Changing a nanobody against S-adenosylmethionine tRNA ribosyltransferase

The starting design is a nanobody, numbered sequentially along its chain: EVQLVESGGGLVQAGGSLRLSCVASGIISSNSVQAWYRQPPGNERDWVATIWKKATSYADSVKGRFTVSRDNAKNTLYLQMNSLEPEDTATYYCWDNDKEIWGQGTLVTVSS

It sits against two helices and nearby loops of S-adenosylmethionine tRNA ribosyltransferase, shown here as what may be a single domain: MPDEAEIRDAILGLVRSRAAGKTVCPSEVARGLADDWRPLMDDVWRVAADLHDEGRLAVTQKGEAVDPRAATGPVRLGRV

Predicted structure:
Amino acid sequence: MPDEAEIRDAILGLVRSRAAGKTVCPSEVARGLADDWRPLMDDVWRVAADLHDEGRLAVTQKGEAVDPRAATGPVRLGRV
Amino acid sequence: EVQLVESGGGLVQAGGSLRLSCVASGIISSNSVQAWYRQPPGNERDWVATIWKKATSYADSVKGRFTVSRDNAKNTLYLQMNSLEPEDTATYYCWDNDKEIWGQGTLVTVSS
Repeated sequence: MPDEAEIRDAILGLVRSRAAGKTVCPSEVARGLADDWRPLMDDVWRVAADLHDEGRLAVTQKGEAVDPRAATGPVRLGRV
Repeated sequence: EVQLVESGGGLVQAGGSLRLSCVASGIISSNSVQAWYRQPPGNERDWVATIWKKATSYADSVKGRFTVSRDNAKNTLYLQMNSLEPEDTATYYCWDNDKEIWGQGTLVTVSS
């Protein structure tokens, strides 16, 4: 299981590395961790949802804010 | 304490190539998220590229022409810029998330 602290730092760093209003695909985090990255997506998702609950991460779907735990389909991660 | 120093900028003809370097003067985590930005004359700073471990991402305007890479042994971040266009003229900055620092910038001028 990947280190959750590493995932948290990566998510926050990646969203901060973008211009304001731009977003990051959660798969970018998983791809940095492993070549076979798809199995890691559940861990990335869980950490992103935690960050969202803490008010530290924006989660959107088609440009609109969503609760990551209730969303279906792809979401984007962004600055708060 | 820790500083980032960009180099490699200069004047180049359209279609040419440049490689920018960003050297850290102290210890930076090999796992830190790092990025390149650029600020065209009279405009705001724009994101160019991000690297974290083996993951890279690029602004649409540079995708396919620019490559970001990192040599952890040399504590250096690189930006290889190919097929340069006049619109790429800007001061280029590197950024490190772990230390929350920017470099001083290096000017790239692309002439037609």

In the binder's CDR2, W52 lies across both helices, K53 and K54 form salt bridges with target E6 and D35, and T50 and S57 hydrogen-bond to target R18. CDR1's V33 rests on target G13 and L14, framework Y37 and W47 bond to the backbone of target S17, and CDR3 meets target R16. Every structure and binding outcome here is computed, not measured. Each mutant is built on and compared with the current lead, initially this design.

1. Do N31->F, T50->V and S57->G hurt or help binding? They hurt badly, the prediction says. No reliable pose emerges. Valine and glycine lack the hydroxyls that bond T50 to target S17 and R18, and S57 to target R18 and E28. That may be the cost, though the bulky phenylalanine in CDR1 could contribute.

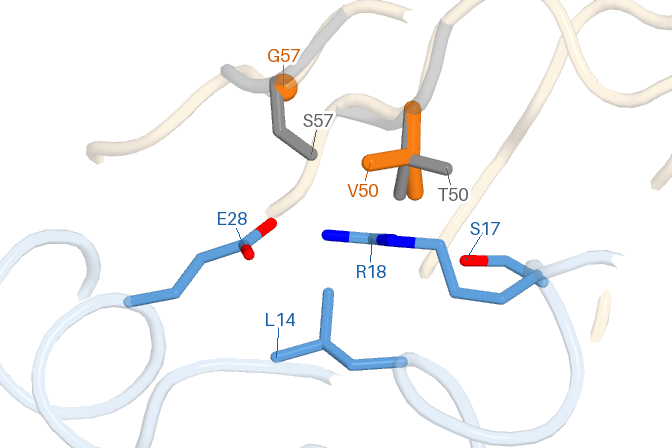
T50->V and S57->G overlaid on the earlier pose near target S17, R18 and E28, with old side chains gray, new ones orange and target residues blue. Throughout, dashed lines are the polar contacts of just the one model drawn; a bond that most other predictions lack is treated as absent in the text.

2. What does A55->L do to binding? It weakens predicted binding. This CDR2 alanine fits against target E28 and R31, and the mutant's placement is uncertain. Perhaps leucine is too large for that spot in this pose.

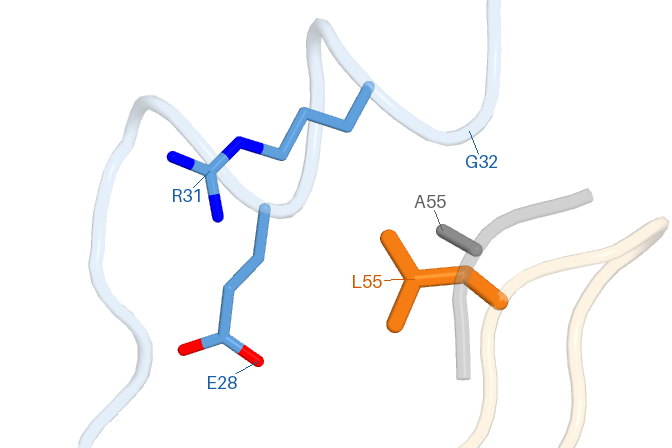
A55->L beside target E28, R31 and G32.

3. How does S57->D affect the bound state? The modelled complex is greatly destabilised. Serine bonds to both target R18 and E28. Aspartate could suit the arginine but repel the glutamate, a possible explanation that we cannot check without a dependable pose.

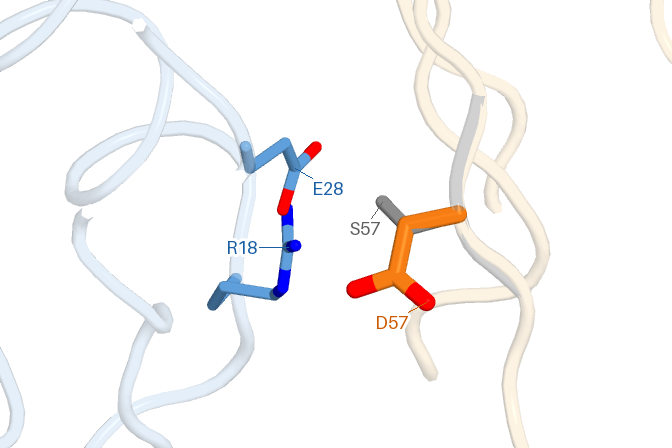
S57->D overlaid on the earlier pose, with target R18 and E28.

4. True or false: T50->I, K54->Q and N97->Y favor binding? False; they are predicted to disfavor it heavily. The changes remove T50's hydroxyl, the charge that pairs K54 with target D35, and the amide that bonds N97 to target R16. With no trustworthy pose, the blame cannot be divided.

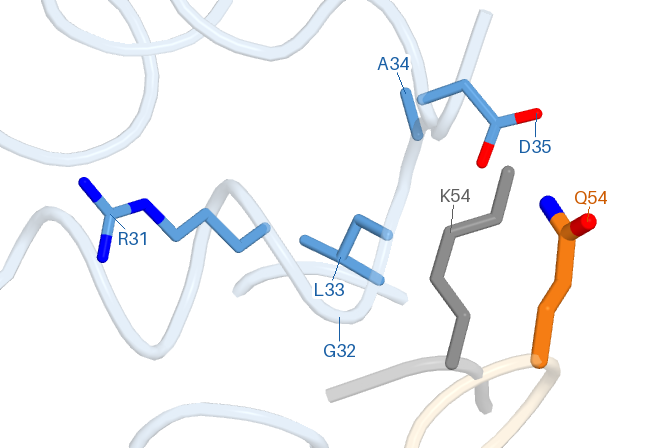
K54->Q near target R31 through D35.

5. Does T56->R hurt or help? It helps predicted binding, and this mutant becomes the current lead. Neither side chain at this CDR2 position touches the target consistently, so contacts do not explain the gain.

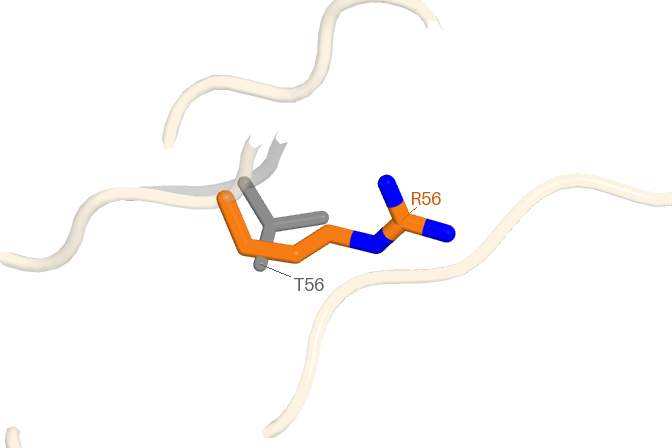
T56->R, with no target residue near enough to draw.

6. What do N97->R and E100->T do to binding? They sharply weaken it in the model, leaving no convincing pose. Both original CDR3 residues hold target R16, N97 by a hydrogen bond and E100 by a salt bridge. Removing a negative charge and adding a positive one beside that arginine plausibly works against the pairing.

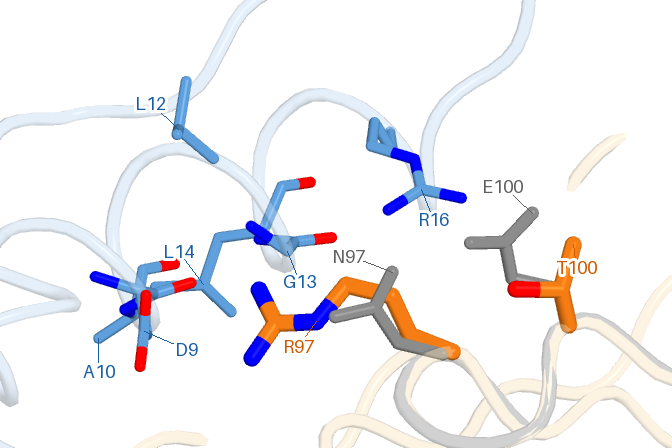
N97->R and E100->T overlaid on the earlier pose, near target D9, G13 and R16.

7. How would you characterise the impact of W52->L, K53->R and S57->D? The predicted complex is destabilised. Leucine keeps target L14, G32 and L33 but loses tryptophan's reach to A10 and V29. R53 trades the salt bridge with target E6 for a bond to the backbone of target L33. D57 gains a salt bridge with target R18, apparently too little to compensate.

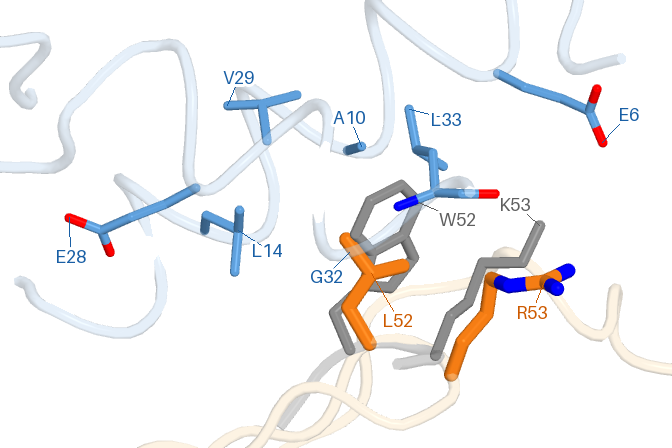
W52->L and K53->R among target E6, A10, L14, G32 and L33.

8. True or false: S29->D, K53->R and R56->T favor binding? False; computed binding is far poorer, and the pose is unresolved. The mutant alters the lysine paired with target E6 and undoes the earlier gain at 56. Either could matter, as could the new charge in CDR1, although S29 has no lasting target contact.

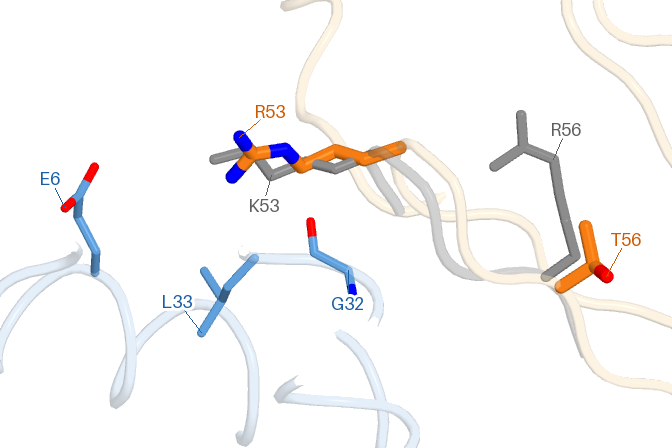
K53->R and R56->T, with target E6, G32 and L33.

9. Do T50->Q and K53->T hurt or help? They are predicted to hurt severely, with no credible pose. Threonine cannot replace K53's salt bridge to target E6, and the longer glutamine may not reproduce T50's bonds to target S17 and R18.

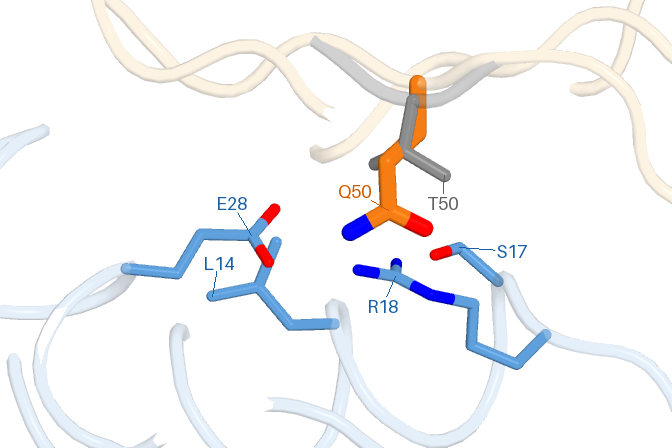
T50->Q overlaid on the earlier pose, near target L14, S17 and R18.

10. What does W52->L do by itself? It weakens modelled binding. Leucine still touches target A10, L14 and G32, but no longer V29 or L33, and neighbouring binder residues K54 and A55 lose packing too. In this setting, the broad ring seems to fill the space between the helices better.

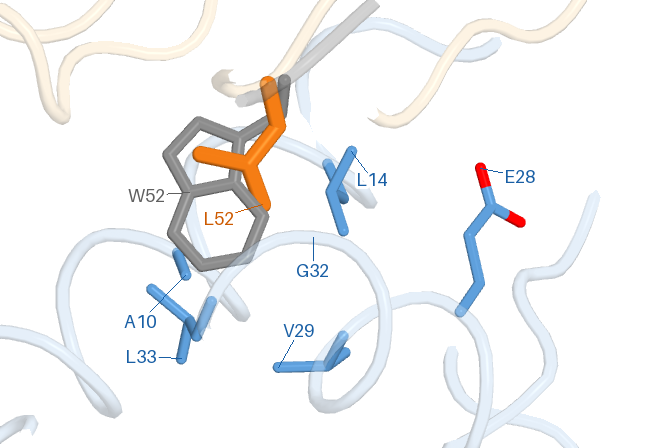
W52->L among target A10, L14, V29, G32 and L33.

11. How do W52->F, N97->D and E100->L affect the bound state? They strongly destabilise it in the prediction. The ring at 52 shrinks, and E100's salt bridge to target R16 is given up. Aspartate at 97 might in principle pair with that arginine, but no firm pose is available to show it.

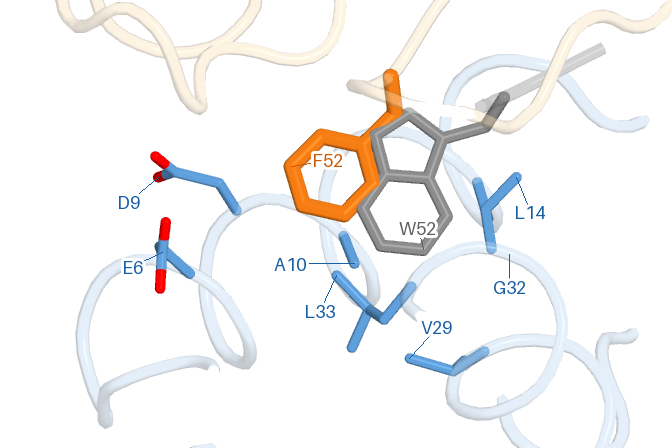
W52->F near target A10, L14, V29 and L33.

12. True or false: N31->I, W52->L and S57->D favor binding? True, as predicted, and all three enter the current lead. I31 packs against target E6, where asparagine had no stable contact. L52 covers target L14 and G32, D57 forms a salt bridge with target R18, and binder V33 and N97 gain hydrogen bonds to target D9. The changes at 52 and 57 each lost alone, and also together in mutant 7, so I31 may tip the balance, though it is never tested alone.

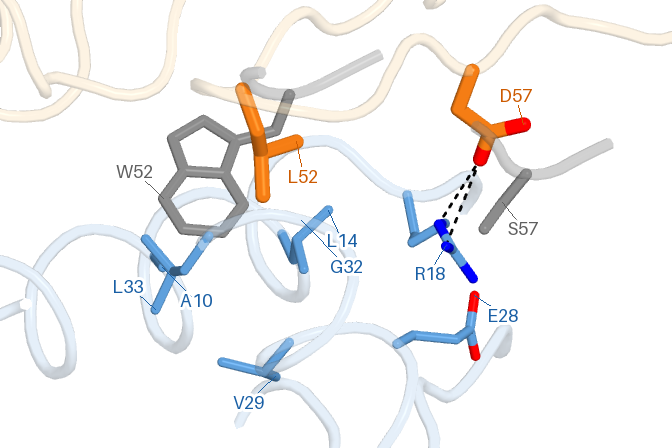
W52->L and S57->D, with target L14, R18, E28 and G32.

13. Do V33->L and D57->N hurt or help? They hurt predicted binding. L33 in the binder keeps its backbone bond to target D9 but moves its packing from target A10 to L14. Neutral N57 loses the salt bridge to target R18 and only grazes the surface. The missing charge is a likely cause, but is not isolated.

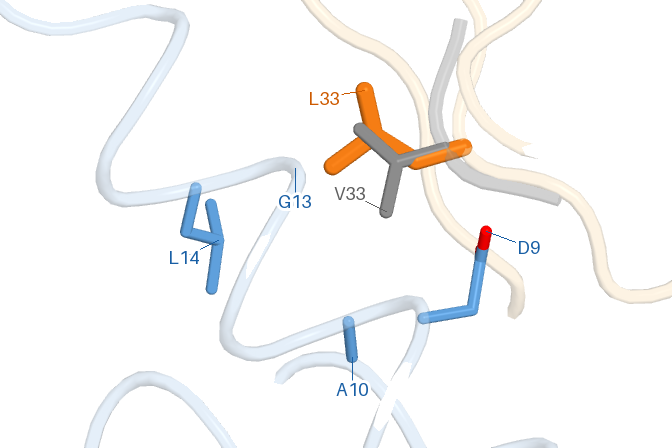
V33->L beside target D9, A10, G13 and L14.

14. What do T50->R and D98->S do to binding? They strengthen it in the model, and both pass into the current lead. Like threonine, R50 bonds to target S17; it also reaches that residue's backbone and packs on target L14, though its charge sits near target R18. In CDR3, S98 removes a negative charge close to target D9. Added contact, eased repulsion or both could be responsible.

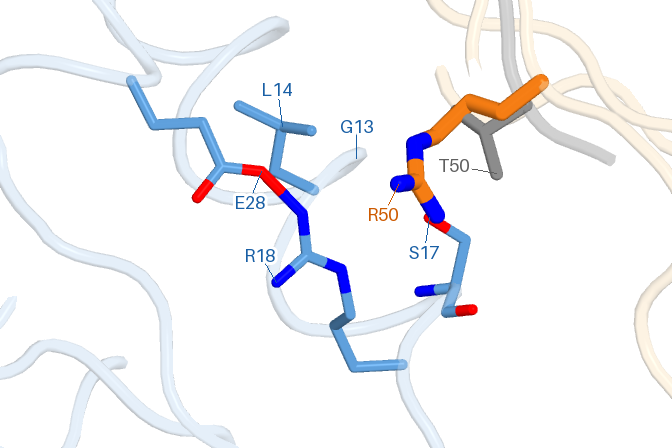
T50->R near target L14, S17 and R18.

15. How would you characterise the impact of R56->T? The computed complex is destabilised. Again neither residue holds the target, although contacts shift elsewhere and binder V33 loses its bond to target D9. Together with mutant 5, this suggests that arginine acts indirectly, perhaps through loop shape or overall charge.

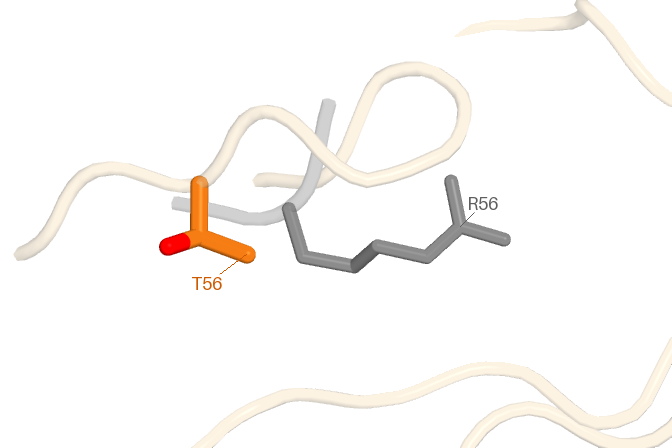
R56->T, with no target residue within drawing range.

16. True or false: I31->M, S32->P and R50->I favor binding? False; predicted binding is about the same, and the current lead stays. I50 exchanges arginine's hydrogen bonds for packing on target G13, L14 and S17, with no charge beside target R18. In CDR1, M31 only brushes target E6 and P32 makes no lasting contact. Gains and losses may cancel.

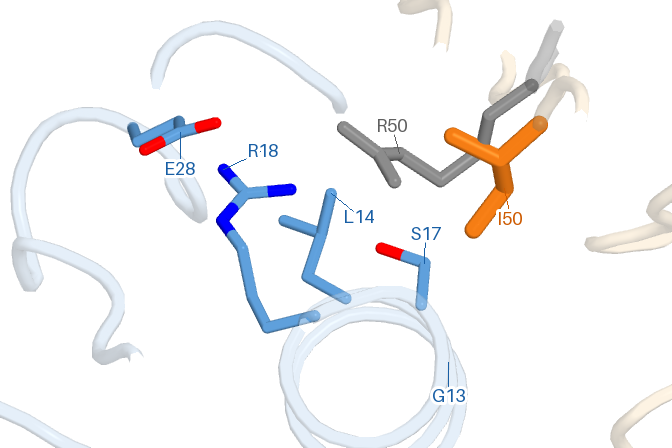
R50->I near target G13, L14, S17 and R18.

17. Do R50->T, K53->R and A55->L hurt or help? They help predicted binding, giving a new current lead in a shifted pose. R53 leaves target E6, bonds to the backbone of target R31, G32 and A34, and pairs with D35. L55 packs on target L14, where alanine only skimmed G32. T50 keeps a bond to target S17 without placing like charges together at R18. The shift may explain why R53 and L55, both seen in losing mutants, now fit.

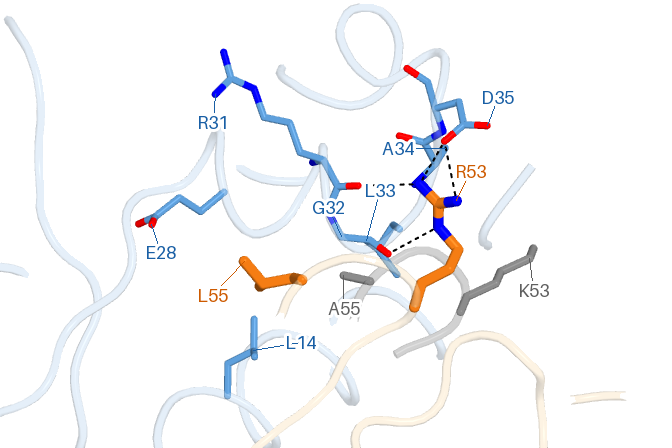
K53->R and A55->L, with target L14 and R31 through D35.

18. What do S29->L, N97->T and S98->T do to binding? They weaken predicted binding greatly. T97 keeps touching target G13 and gains a backbone bond to target R16, but loses asparagine's bond to the backbone of target D9. T98 packs on that aspartate, while L29 finds no steady partner. Binder I31 loses its packing on target P2, E6 and L33, suggesting that CDR1 has been displaced.

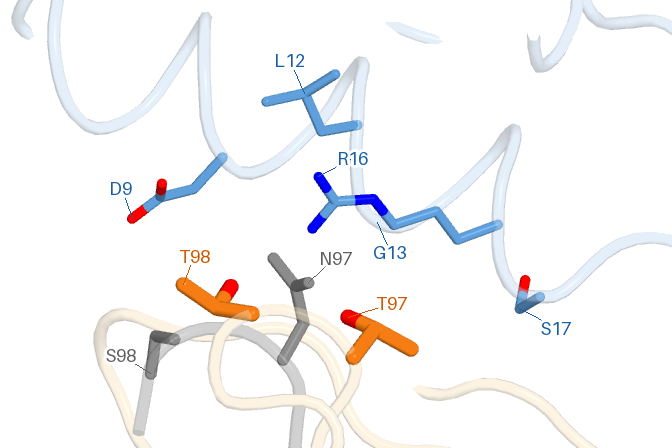
N97->T and S98->T near target D9, G13 and R16.

The best design is mutant 17, with a confidently modelled interface and far better predicted binding than the start: EVQLVESGGGLVQAGGSLRLSCVASGIISSISVQAWYRQPPGNERDWVATILRKLRDYADSVKGRFTVSRDNAKNTLYLQMNSLEPEDTATYYCWDNSKEIWGQGTLVTVSS

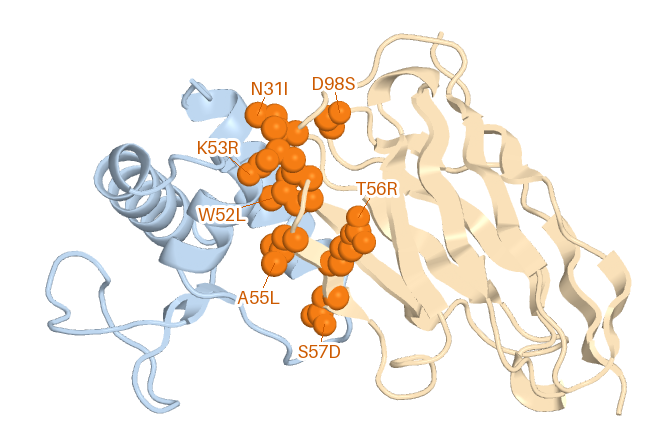
The final complex, with the target pale blue, the binder pale orange and side chains that differ from the start as orange spheres.

What, then, does this target want? The predictions favor aliphatic side chains over its helices: binder I31 against target P2, E6 and L33, and binder V33, L52 and L55 around target L14. They favor matched charges at the loops, with binder R53 and K54 facing target D35, and binder D57 facing target R18 and K22. Binder Y37, W47, T50 and W95 surround target S17, though position 50 also accommodates arginine or isoleucine in some settings. Near target D9, the predictions favor N97 and a small, neutral S98 in the binder, and they prefer arginine at 56 despite its lack of contact.

They argue against replacing binder N97, since every mutant that does so fares far worse, though always with other changes present. Like charges close together and unpaired arginines at the target's R18 loop also look best avoided. Above all, avoid judging a side chain apart from its neighbours: L52, L55 and D57 each lower predicted binding when introduced alone, yet all belong to the best design.